The binder, an antibody Fv, covers a largely helical patch on a VOC family protein from Actinomycetes, along with neighbouring loops and strands. Nothing here is measured: all structures and binding effects are computed predictions.

Target, possibly one domain of the protein: MLCRDEGEIDAYWANLSHVPDSEQCGWCKDRFGISWQIIPENMADLTRRPEQIGVMMGQKKIVIEELENA

Starting antibody: VH: EVQLQQSGPELVKPGASVKISCKASGYGSDKMNINWMKQSPEKSLEWIGEINPESAGTTDNQKFKAKATLTVDKSSSTAYMQLKSLTSEDSAVYYCARFAVAYWGQGTSVTVSS VL: DIVLTQSPASLAVSLGQRATISCRASESVSLFGLDLLQWYQQKPGQPPKVLIYAADYLESGVPARFSGSGSGTDFSLNIHPVEEDDIAMYFCQQFDEKPYTFGGGTKLEIK

Predicted structure:
């Protein structure tokens, strides 16, 4: 799922994520066991530098501001 | 400019435990996971697990789940790995690292000897 | 688990020639178009040193004679021209899917 901003990410994440232990790098799992990837549409711009990739690898839900500030 | 400094070499007896430290400094130390690796002589590196320094949450390689416990002390920016019930097969160099920025500690040699 | 198969296991190359090392993943290591594969150089008694991140981005301070290529499951490390300082072990690593895994390594020698 490509999201325009953090608000859309938050909305989809809240609706879909049901299995906390499966959460990583924008991936979550719903109550039926289906996996979803919830990322911003500009993810390529947010993962150009190794610092940004390193921060992203530590995230569960994608937090755009943390990648921008990386 | 992030640096990871590991504790010094350990010579221990079979059945003992050891706790290796990895002190992080510099940019990103509170946002990037600390990863732990084992390198035995003539073997490829193996990933032991990771710890999030902010939440203290861990993900462990199932192969090492009974062997290694990962912890973090936020106030000192130090991650720890405890290896328990040591055998000669645990003799290796252990690394902490951050990916993808590729900051690796200098390694901690653990030698398990009778 | 994603298995990374490196080939060859050892490689002897004349100074000034090209060395090519292959890394094949059992599954794609791509995350939203980003290939989460790194190449390392390791000399005896030292930690691994990153050469290439995200499959083909040269790490800062690494000589331009190192380059990476490939995507998805098939990746290569190139060294051209090979210099004496390049005698080392070389590893690929993926960090797309846990457990993170490493290739078995390639020993580079000068003949």
């Amino acid at each position: 799922m490509l999201c325009r901003d953090e608000g859309e990410i938050d909305a989809y994440w809240a609706n879909l994520s049901h299995v906390p232990d499966s959460e990583q790098c924008g991936w979550c799992k719903d109550r039926f066991g289906i996996s979803w990837q919830i990322i911003p549409e500009n993810m390529a711009d947010l993962t150009r530098r190794p610092e940004q990739i390193g921060v992203m690898m530590g995230q569960k839900k994608i937090v755009i501001e943390e990648l921008e500030n990386a | 400019e992030v640096q990871l400094q590991q504790s010094g070499p350990e010579l221990v007896k079979p059945g003992a435990s050891v706790k290796i430290s990895c002190k992080a400094s510099g940019y990103g130390s509170d946002k990037m996971n600390i990863n732990w690796m084992k390198q035995s002589p003539e073997k490829s590196l193996e990933w032991i697990g990771e710890i999030n320094p902010e939440s203290a949450g861990t993900t462990d390689n199932q192969k090492f789940k009974a062997k290694a416990t990962l912890t973090v002390d936020k106030s000192s920016s130090t991650a720890y790995m405890q290896l328990k019930s040591l055998t000669s097969e645990d003799s290796a160099v252990y690394y902490c690292a951050r990916f993808a920025v590729a900051y690796w500690g200098q390694g901690t040699s653990v030698t398990v000897s009778s | 688990d994603i298995v990374l198969t490196q080939s060859p296991a050892s490689l002897a190359v004349s100074l000034g020639q090209r060395a090519t090392i292959s890394c094949r993943a059992s599954e794609s290591v791509s995350l939203f178009g980003l290939d989460l594969l790194q190449w390392y150089q390791q000399k005896p008694g030292q930690p691994p040193k990153v050469l290439i991140y995200a499959a083909d981005y040269l790490e800062s301070g690494v000589p331009a004679r190192f380059s990476g290529s490939g995507s998805g499951t098939d990746f290569s490390l190139n060294i051209h021209p090979v210099e004496e300082d390049d005698i080392a072990m070389y590893f690929c690593q993926q960090f797309d899917e846990k457990p993170y895994t490493f290739g078995g390594g390639t020993k580079l020698e000068i003949k």

Antibody residues are marked HC (heavy chain) or LC (light chain), and unmarked residues are the target's. Numbering is sequential along each chain. Each variant is built on, and compared with, the parent sequence, meaning the best design so far.

## Variant 1: HC 33 and 99

What happens with HC p.Asn33His and HC p.Phe99His? HC Asn33, in CDR-H1, grazes Met57 and Gly58, while HC Phe99, in CDR-H3, grazes Gly54.

Result: The pair is predicted to be very harmful and is dropped. No reliable binding pose emerges, and the faint original contacts do not explain why.

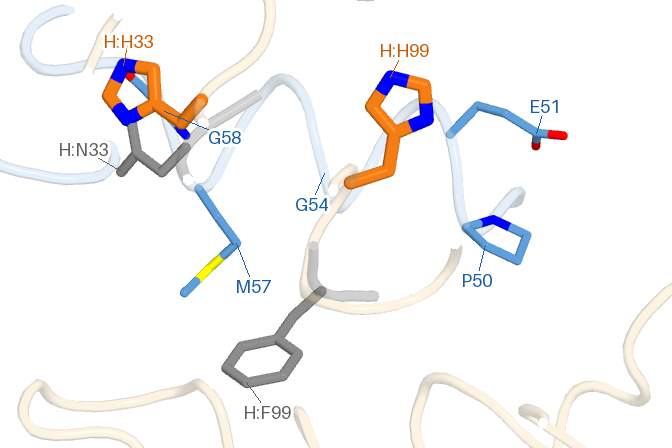
HC p.Asn33His and HC p.Phe99His near Gly54, Met57 and Gly58, with old side chains gray, new ones orange and target residues blue. The close-ups each come from a single predicted structure, whose polar contacts are dashed; the text follows the consensus of the predictions, so the two can differ.

## Variant 2: LC 95 and 98

How do LC p.Phe95Leu and LC p.Lys98Arg fare in CDR-L3? The phenylalanine rests against Ile53 and Met57, and the lysine just reaches Gln24.

Result: Predicted to be helpful, both changes enter the parent sequence. LC Leu95 keeps contact with Met57, and LC Arg98 hydrogen-bonds to Gln24 and the Met57 backbone. Arginine's broad guanidinium group may bridge partners that lysine cannot, though either change could contribute.

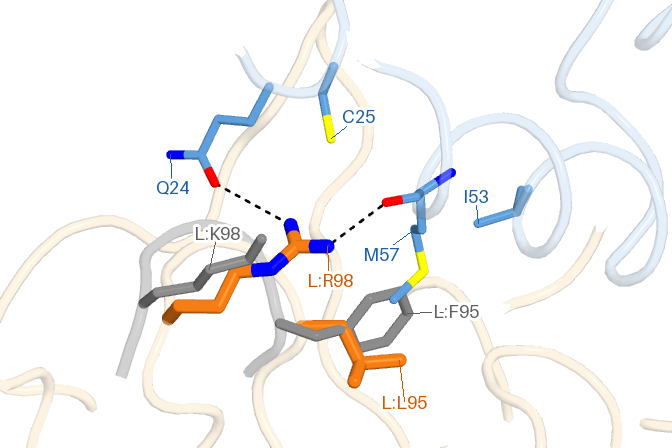
LC p.Phe95Leu and LC p.Lys98Arg with Gln24, Ile53 and Met57.

## Variant 3: HC 33 and LC 32

What do HC p.Asn33Leu and LC p.Phe32Ile do? The asparagine skims Met57 and Gly58. The phenylalanine, in CDR-L1, nestles among Cys25, Gln37, Ile39, Met43 and Met56.

Result: This combination is predicted to be harmful and is discarded. HC Leu33 meets Gly58. LC Ile32 touches Met43, Thr47 and Met56 but leaves Cys25, Gln37 and Ile39, and LC Leu31 loses Met56. A short, branched side chain probably fills this pocket less well than a flat ring.

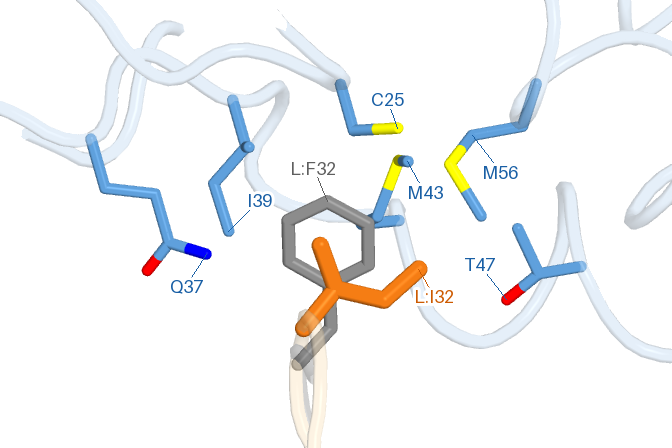
LC p.Phe32Ile with Gln37, Ile39, Met43, Thr47 and Met56.

## Variant 4: HC 27, LC 53 and LC 95

What follows from HC p.Tyr27Phe, LC p.Tyr53Phe and LC p.Leu95Arg? HC Tyr27, in CDR-H1, lies against Asn69 and Ala70 and hydrogen-bonds to their backbone. The framework residue LC Tyr53 covers Pro50 and Ile53, and LC Leu95 touches Met57.

Result: The trio is predicted to be severely harmful, yields no dependable pose and is rejected. Placing a charge against nonpolar Met57 is a plausible cause, but the missing tyrosine hydroxyls may also matter.

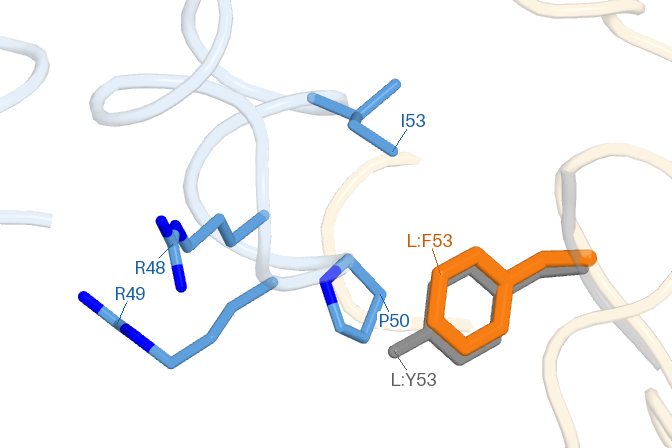
LC p.Tyr53Phe, laid onto the parent's pose, near Arg48, Pro50 and Ile53.

## Variant 5: HC 27 and 99

What if HC p.Tyr27Phe is paired with HC p.Phe99Leu? The tyrosine bonds to the backbone of Asn69 and Ala70, while the phenylalanine brushes Gly54 and Met57.

Result: These changes are predicted to be harmless but bring no clear gain, so the parent sequence stays. HC Phe27 makes no lasting contact, and HC Leu99 brushes the same residues as before. The tyrosine's bonds seem dispensable, which points to the LC changes in variant 4.

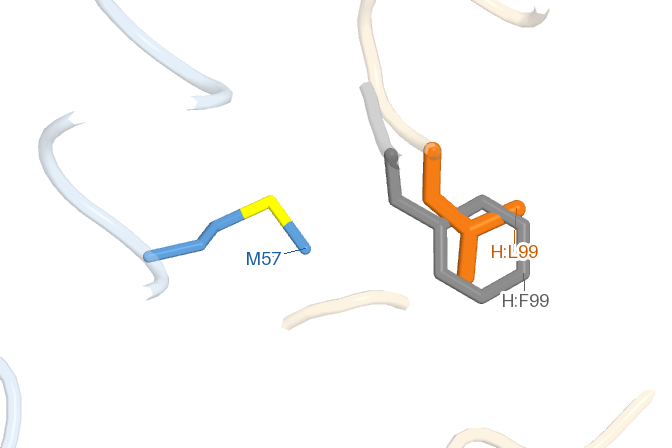
HC p.Phe99Leu beside Met57.

## Variant 6: LC 32 and 98

What is the effect of LC p.Phe32Trp with LC p.Arg98Lys? The phenylalanine occupies the pocket around Ile39 and Met43, and the arginine bonds to Gln24 and the Met57 backbone.

Result: Together they are predicted to be very harmful, and neither is kept. No convincing pose is found. Since the starting antibody docks with lysine here, an oversized tryptophan is the likelier cause.

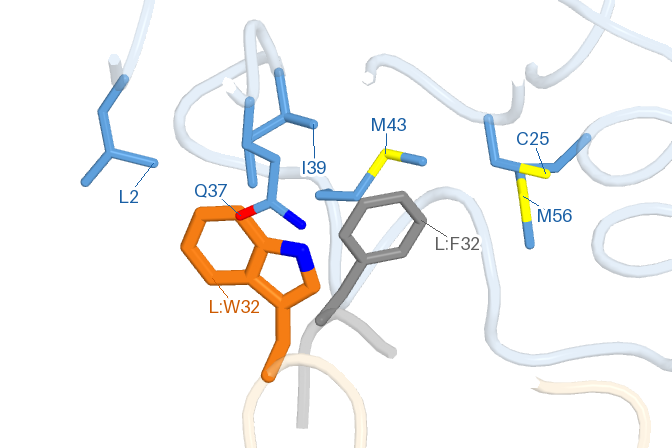
LC p.Phe32Trp, laid onto the parent's pose, among Cys25, Gln37, Ile39, Met43 and Met56.

## Variant 7: HC 32 and 100

How does the interface respond to HC p.Met32Leu and HC p.Ala100Gly? The CDR-H1 methionine lies across Glu51, Gly54 and Val55, and the CDR-H3 alanine touches Ile53.

Result: The variant is predicted to be strongly harmful and is set aside without a trustworthy pose. Leucine may follow the helix less well than flexible methionine, or glycine may loosen the loop while removing the methyl group that meets Ile53.

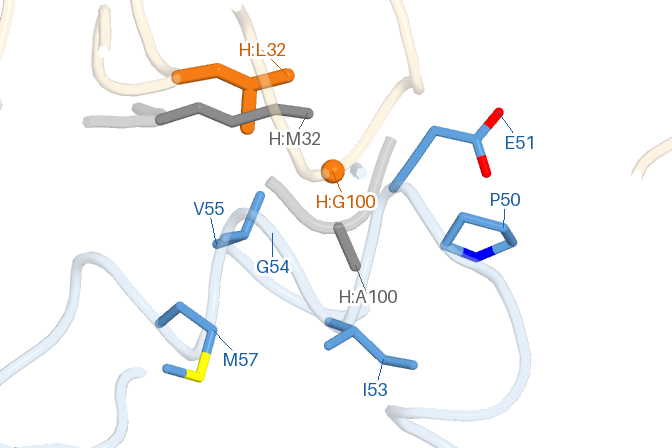
HC p.Met32Leu and HC p.Ala100Gly with Glu51, Ile53, Gly54 and Val55.

## Variant 8: HC 52 and LC 34

What comes of HC p.Asn52Tyr and LC p.Leu34Tyr? The CDR-H2 asparagine lightly touches Gly58, and the CDR-L1 leucine leans on Ile53.

Result: Predicted to be very harmful, the tyrosines are not retained. The pose becomes uncertain, perhaps because one or both rings crowd the helix.

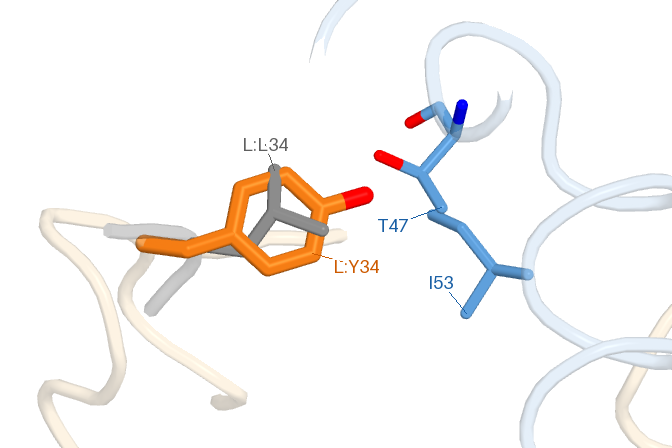
LC p.Leu34Tyr, laid onto the parent's pose, beside Thr47 and Ile53.

## Variant 9: HC 32 and LC 100

Do HC p.Met32Gly and LC p.Tyr100Phe alter the fit? The methionine covers Glu51, Gly54 and Val55, and the CDR-L3 tyrosine contacts Met57.

Result: The pair is predicted to be harmful, leaving the parent sequence unchanged. LC Phe100 still meets Met57, but HC Gly32 has no stable contact. The HC Lys31 salt bridge to Glu66 and the LC Arg98 bond to Gln24 also disappear. Methionine's packing may help hold the antibody in register.

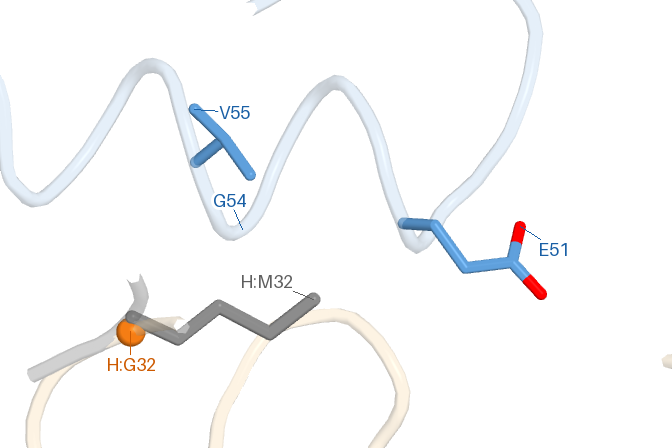
HC p.Met32Gly opposite Glu51, Gly54 and Val55.

## Variant 10: HC 99 and LC 57

Where do HC p.Phe99Asn and LC p.Tyr57Arg lead? The phenylalanine skims Gly54 and Met57, while the CDR-L2 tyrosine makes no consistent contact.

Result: The changes are predicted to be helpful and join the parent sequence. HC Asn99 settles against Met57, and LC Arg57 hydrogen-bonds to the backbone of Thr47 and Arg48. LC Tyr53 also gains a bond to the Arg48 backbone, although HC Val101 loses Pro50 and Glu51. Arginine suits exposed loop carbonyls, so these bonds may outweigh the lost packing, but its share is not isolated.

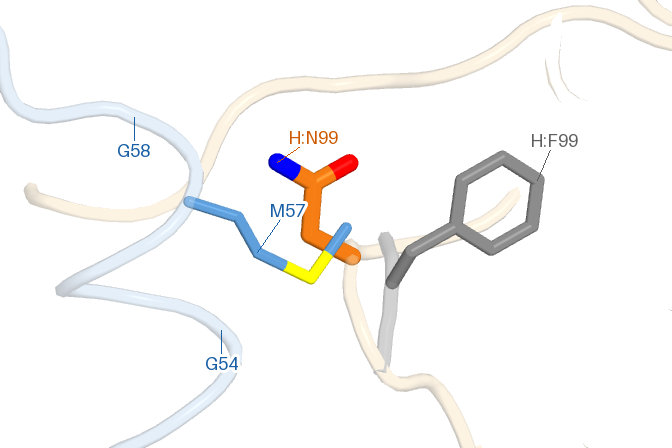
HC p.Phe99Asn with Gly54, Met57 and Gly58.

## Variant 11: HC 52 and LC 59

What about HC p.Asn52Gly and LC p.Glu59Val? The asparagine grazes Gly58, and the CDR-L2 glutamate grazes Pro50.

Result: This variant is predicted to be severely harmful and is abandoned. Neither new residue holds a contact, and HC Lys31 loses both Val55 and its salt bridge to Glu66. The original contacts seem too slight to explain this, suggesting an indirect effect on loop shape.

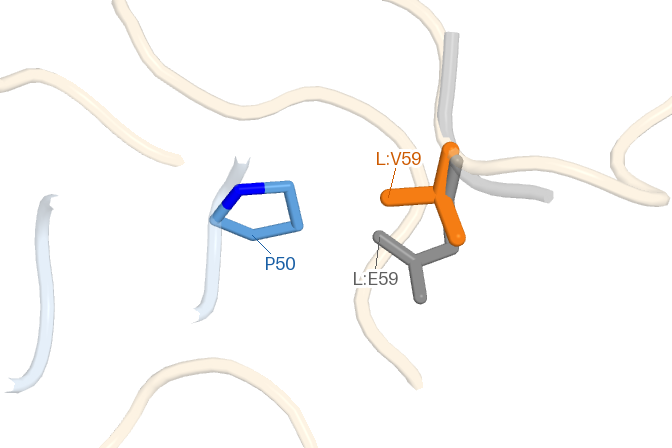
LC p.Glu59Val near Pro50.

## Variant 12: LC 34 and 59

How do LC p.Leu34Ala and LC p.Glu59His compare with the parent sequence? The leucine sits against Ile53, and the glutamate only brushes Pro50.

Result: They are predicted to be harmful and go no further. LC His59 rests on Pro50, but LC Ala34 no longer reaches the target. The new contact probably cannot replace leucine's hydrophobic cover of Ile53.

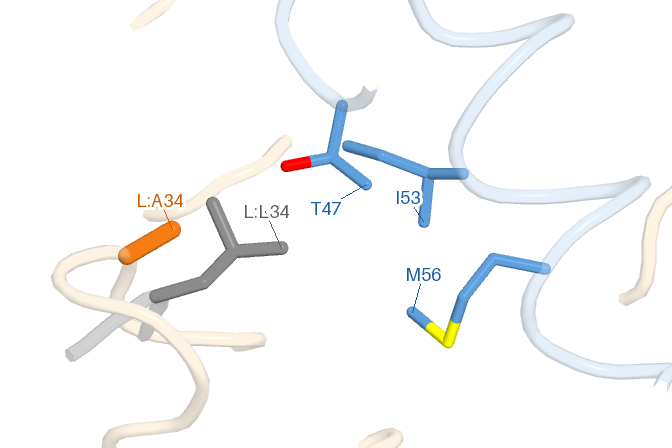
LC p.Leu34Ala with Thr47, Ile53 and Met56.

## Variant 13: HC 102, LC 32 and LC 95

What happens with HC p.Ala102Asn, LC p.Phe32His and LC p.Leu95Ile? The CDR-H3 alanine has no persistent contact. The phenylalanine touches Cys25, Gln37, Ile39, Met43 and Met56, and the leucine meets Met57.

Result: Predicted to be helpful as a set, all three are carried forward. LC His32 packs among Trp27, Gln37, Ile39 and Met43 and hydrogen-bonds to Gln37 and the Cys25 backbone. HC Asn102 stays off the target, and LC Ile95 skims Ile53 and Met57. LC Leu31 trades Met56 for Met57, LC Leu34 gains Thr47, and LC Leu36 gains Met57. A compact polar ring plausibly suits this partly polar pocket, though the credit cannot be divided.

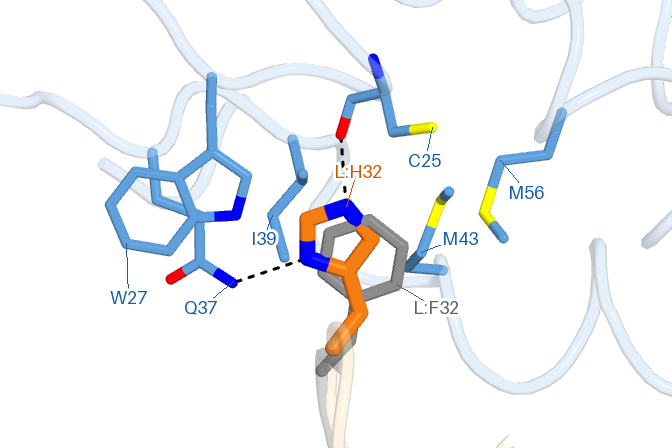
LC p.Phe32His with Cys25, Trp27, Gln37, Ile39 and Met43.

## Variant 14: HC 32 and LC 32

What do HC p.Met32Tyr and LC p.His32Tyr bring? The methionine spans Glu51, Gly54 and Val55, and the histidine bonds to Cys25 and Gln37.

Result: The combination is predicted to be harmful and is not adopted. HC Tyr32 keeps methionine's partners and bonds to the Glu51 backbone, but HC Lys31 loses Val55 and Glu66. LC Tyr32 retains the Cys25 bond and reaches Met56, yet gives up Trp27 and the Gln37 bond. The larger rings may push the loops out of position.

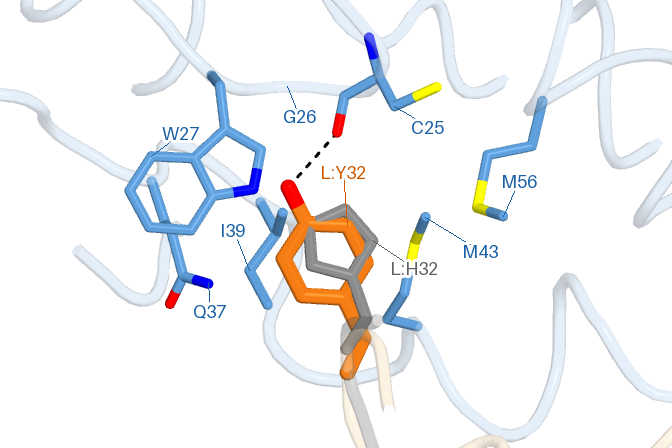
LC p.His32Tyr with Cys25, Trp27, Gln37 and Met56.

## Variant 15: HC 29, LC 34 and LC 53

How do HC p.Ser29Arg, LC p.Leu34Trp and LC p.Tyr53Gly fare? The CDR-H1 serine brushes Val55, and the leucine touches Thr47 and Ile53. The tyrosine covers Pro50 and Ile53 and bonds to the Arg48 backbone.

Result: The set is predicted to be very harmful, gives no credible pose and is dropped. Crowding by tryptophan or arginine could be responsible, as could the gap left by glycine.

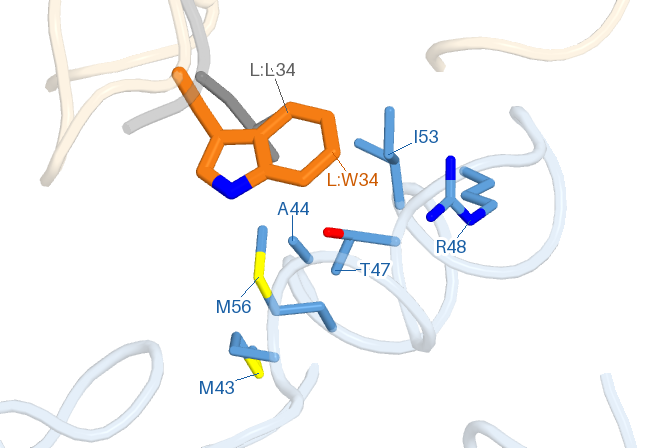
LC p.Leu34Trp, laid onto the parent's pose, near Thr47, Ile53 and Met56.

## What the target wants

The best design is variant 13: VH: EVQLQQSGPELVKPGASVKISCKASGYGSDKMNINWMKQSPEKSLEWIGEINPESAGTTDNQKFKAKATLTVDKSSSTAYMQLKSLTSEDSAVYYCARNAVNYWGQGTSVTVSS VL: DIVLTQSPASLAVSLGQRATISCRASESVSLHGLDLLQWYQQKPGQPPKVLIYAADRLESGVPARFSGSGSGTDFSLNIHPVEEDDIAMYFCQQIDERPYTFGGGTKLEIK

It carries HC p.Phe99Asn, HC p.Ala102Asn, LC p.Phe32His, LC p.Tyr57Arg, LC p.Phe95Ile and LC p.Lys98Arg. It is predicted to be far better than the starting antibody, with moderate confidence in its interface.

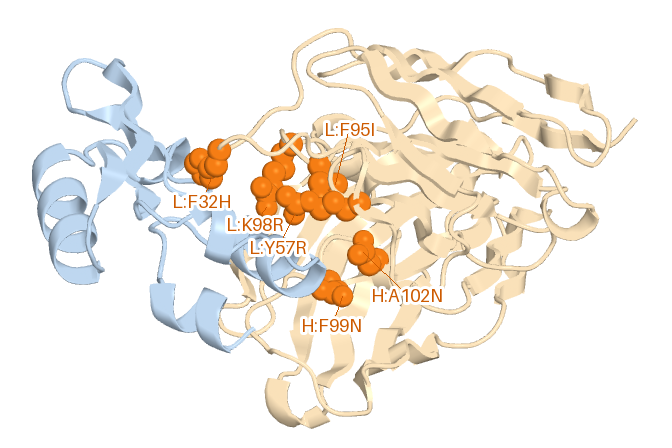
The final complex, with the target pale blue, the binder pale orange and side chains that differ from the start as orange spheres.

The predictions favor close nonpolar packing along the helix from Pro50 to Gly58. Flexible HC Met32 covers Gly54 and Val55, small HC Ala100 and medium-sized LC Leu34 meet Ile53, and LC Leu31, LC Leu36 and LC Tyr100 surround Met57.

Around that core, they favor polar partners: a compact hydrogen-bonding ring at LC 32 for Cys25 and Gln37, LC Tyr53 and LC Arg57 for the backbone around Arg48, LC Arg98 for the Met57 backbone, and positive HC Lys31 for Glu66.

They disfavor large rings at LC 32 and LC 34, a charge at LC 95, replacing HC Met32 or HC Asn52, and trimming side chains that cover the helix. Because every variant combines changes, these preferences for single positions remain inferences.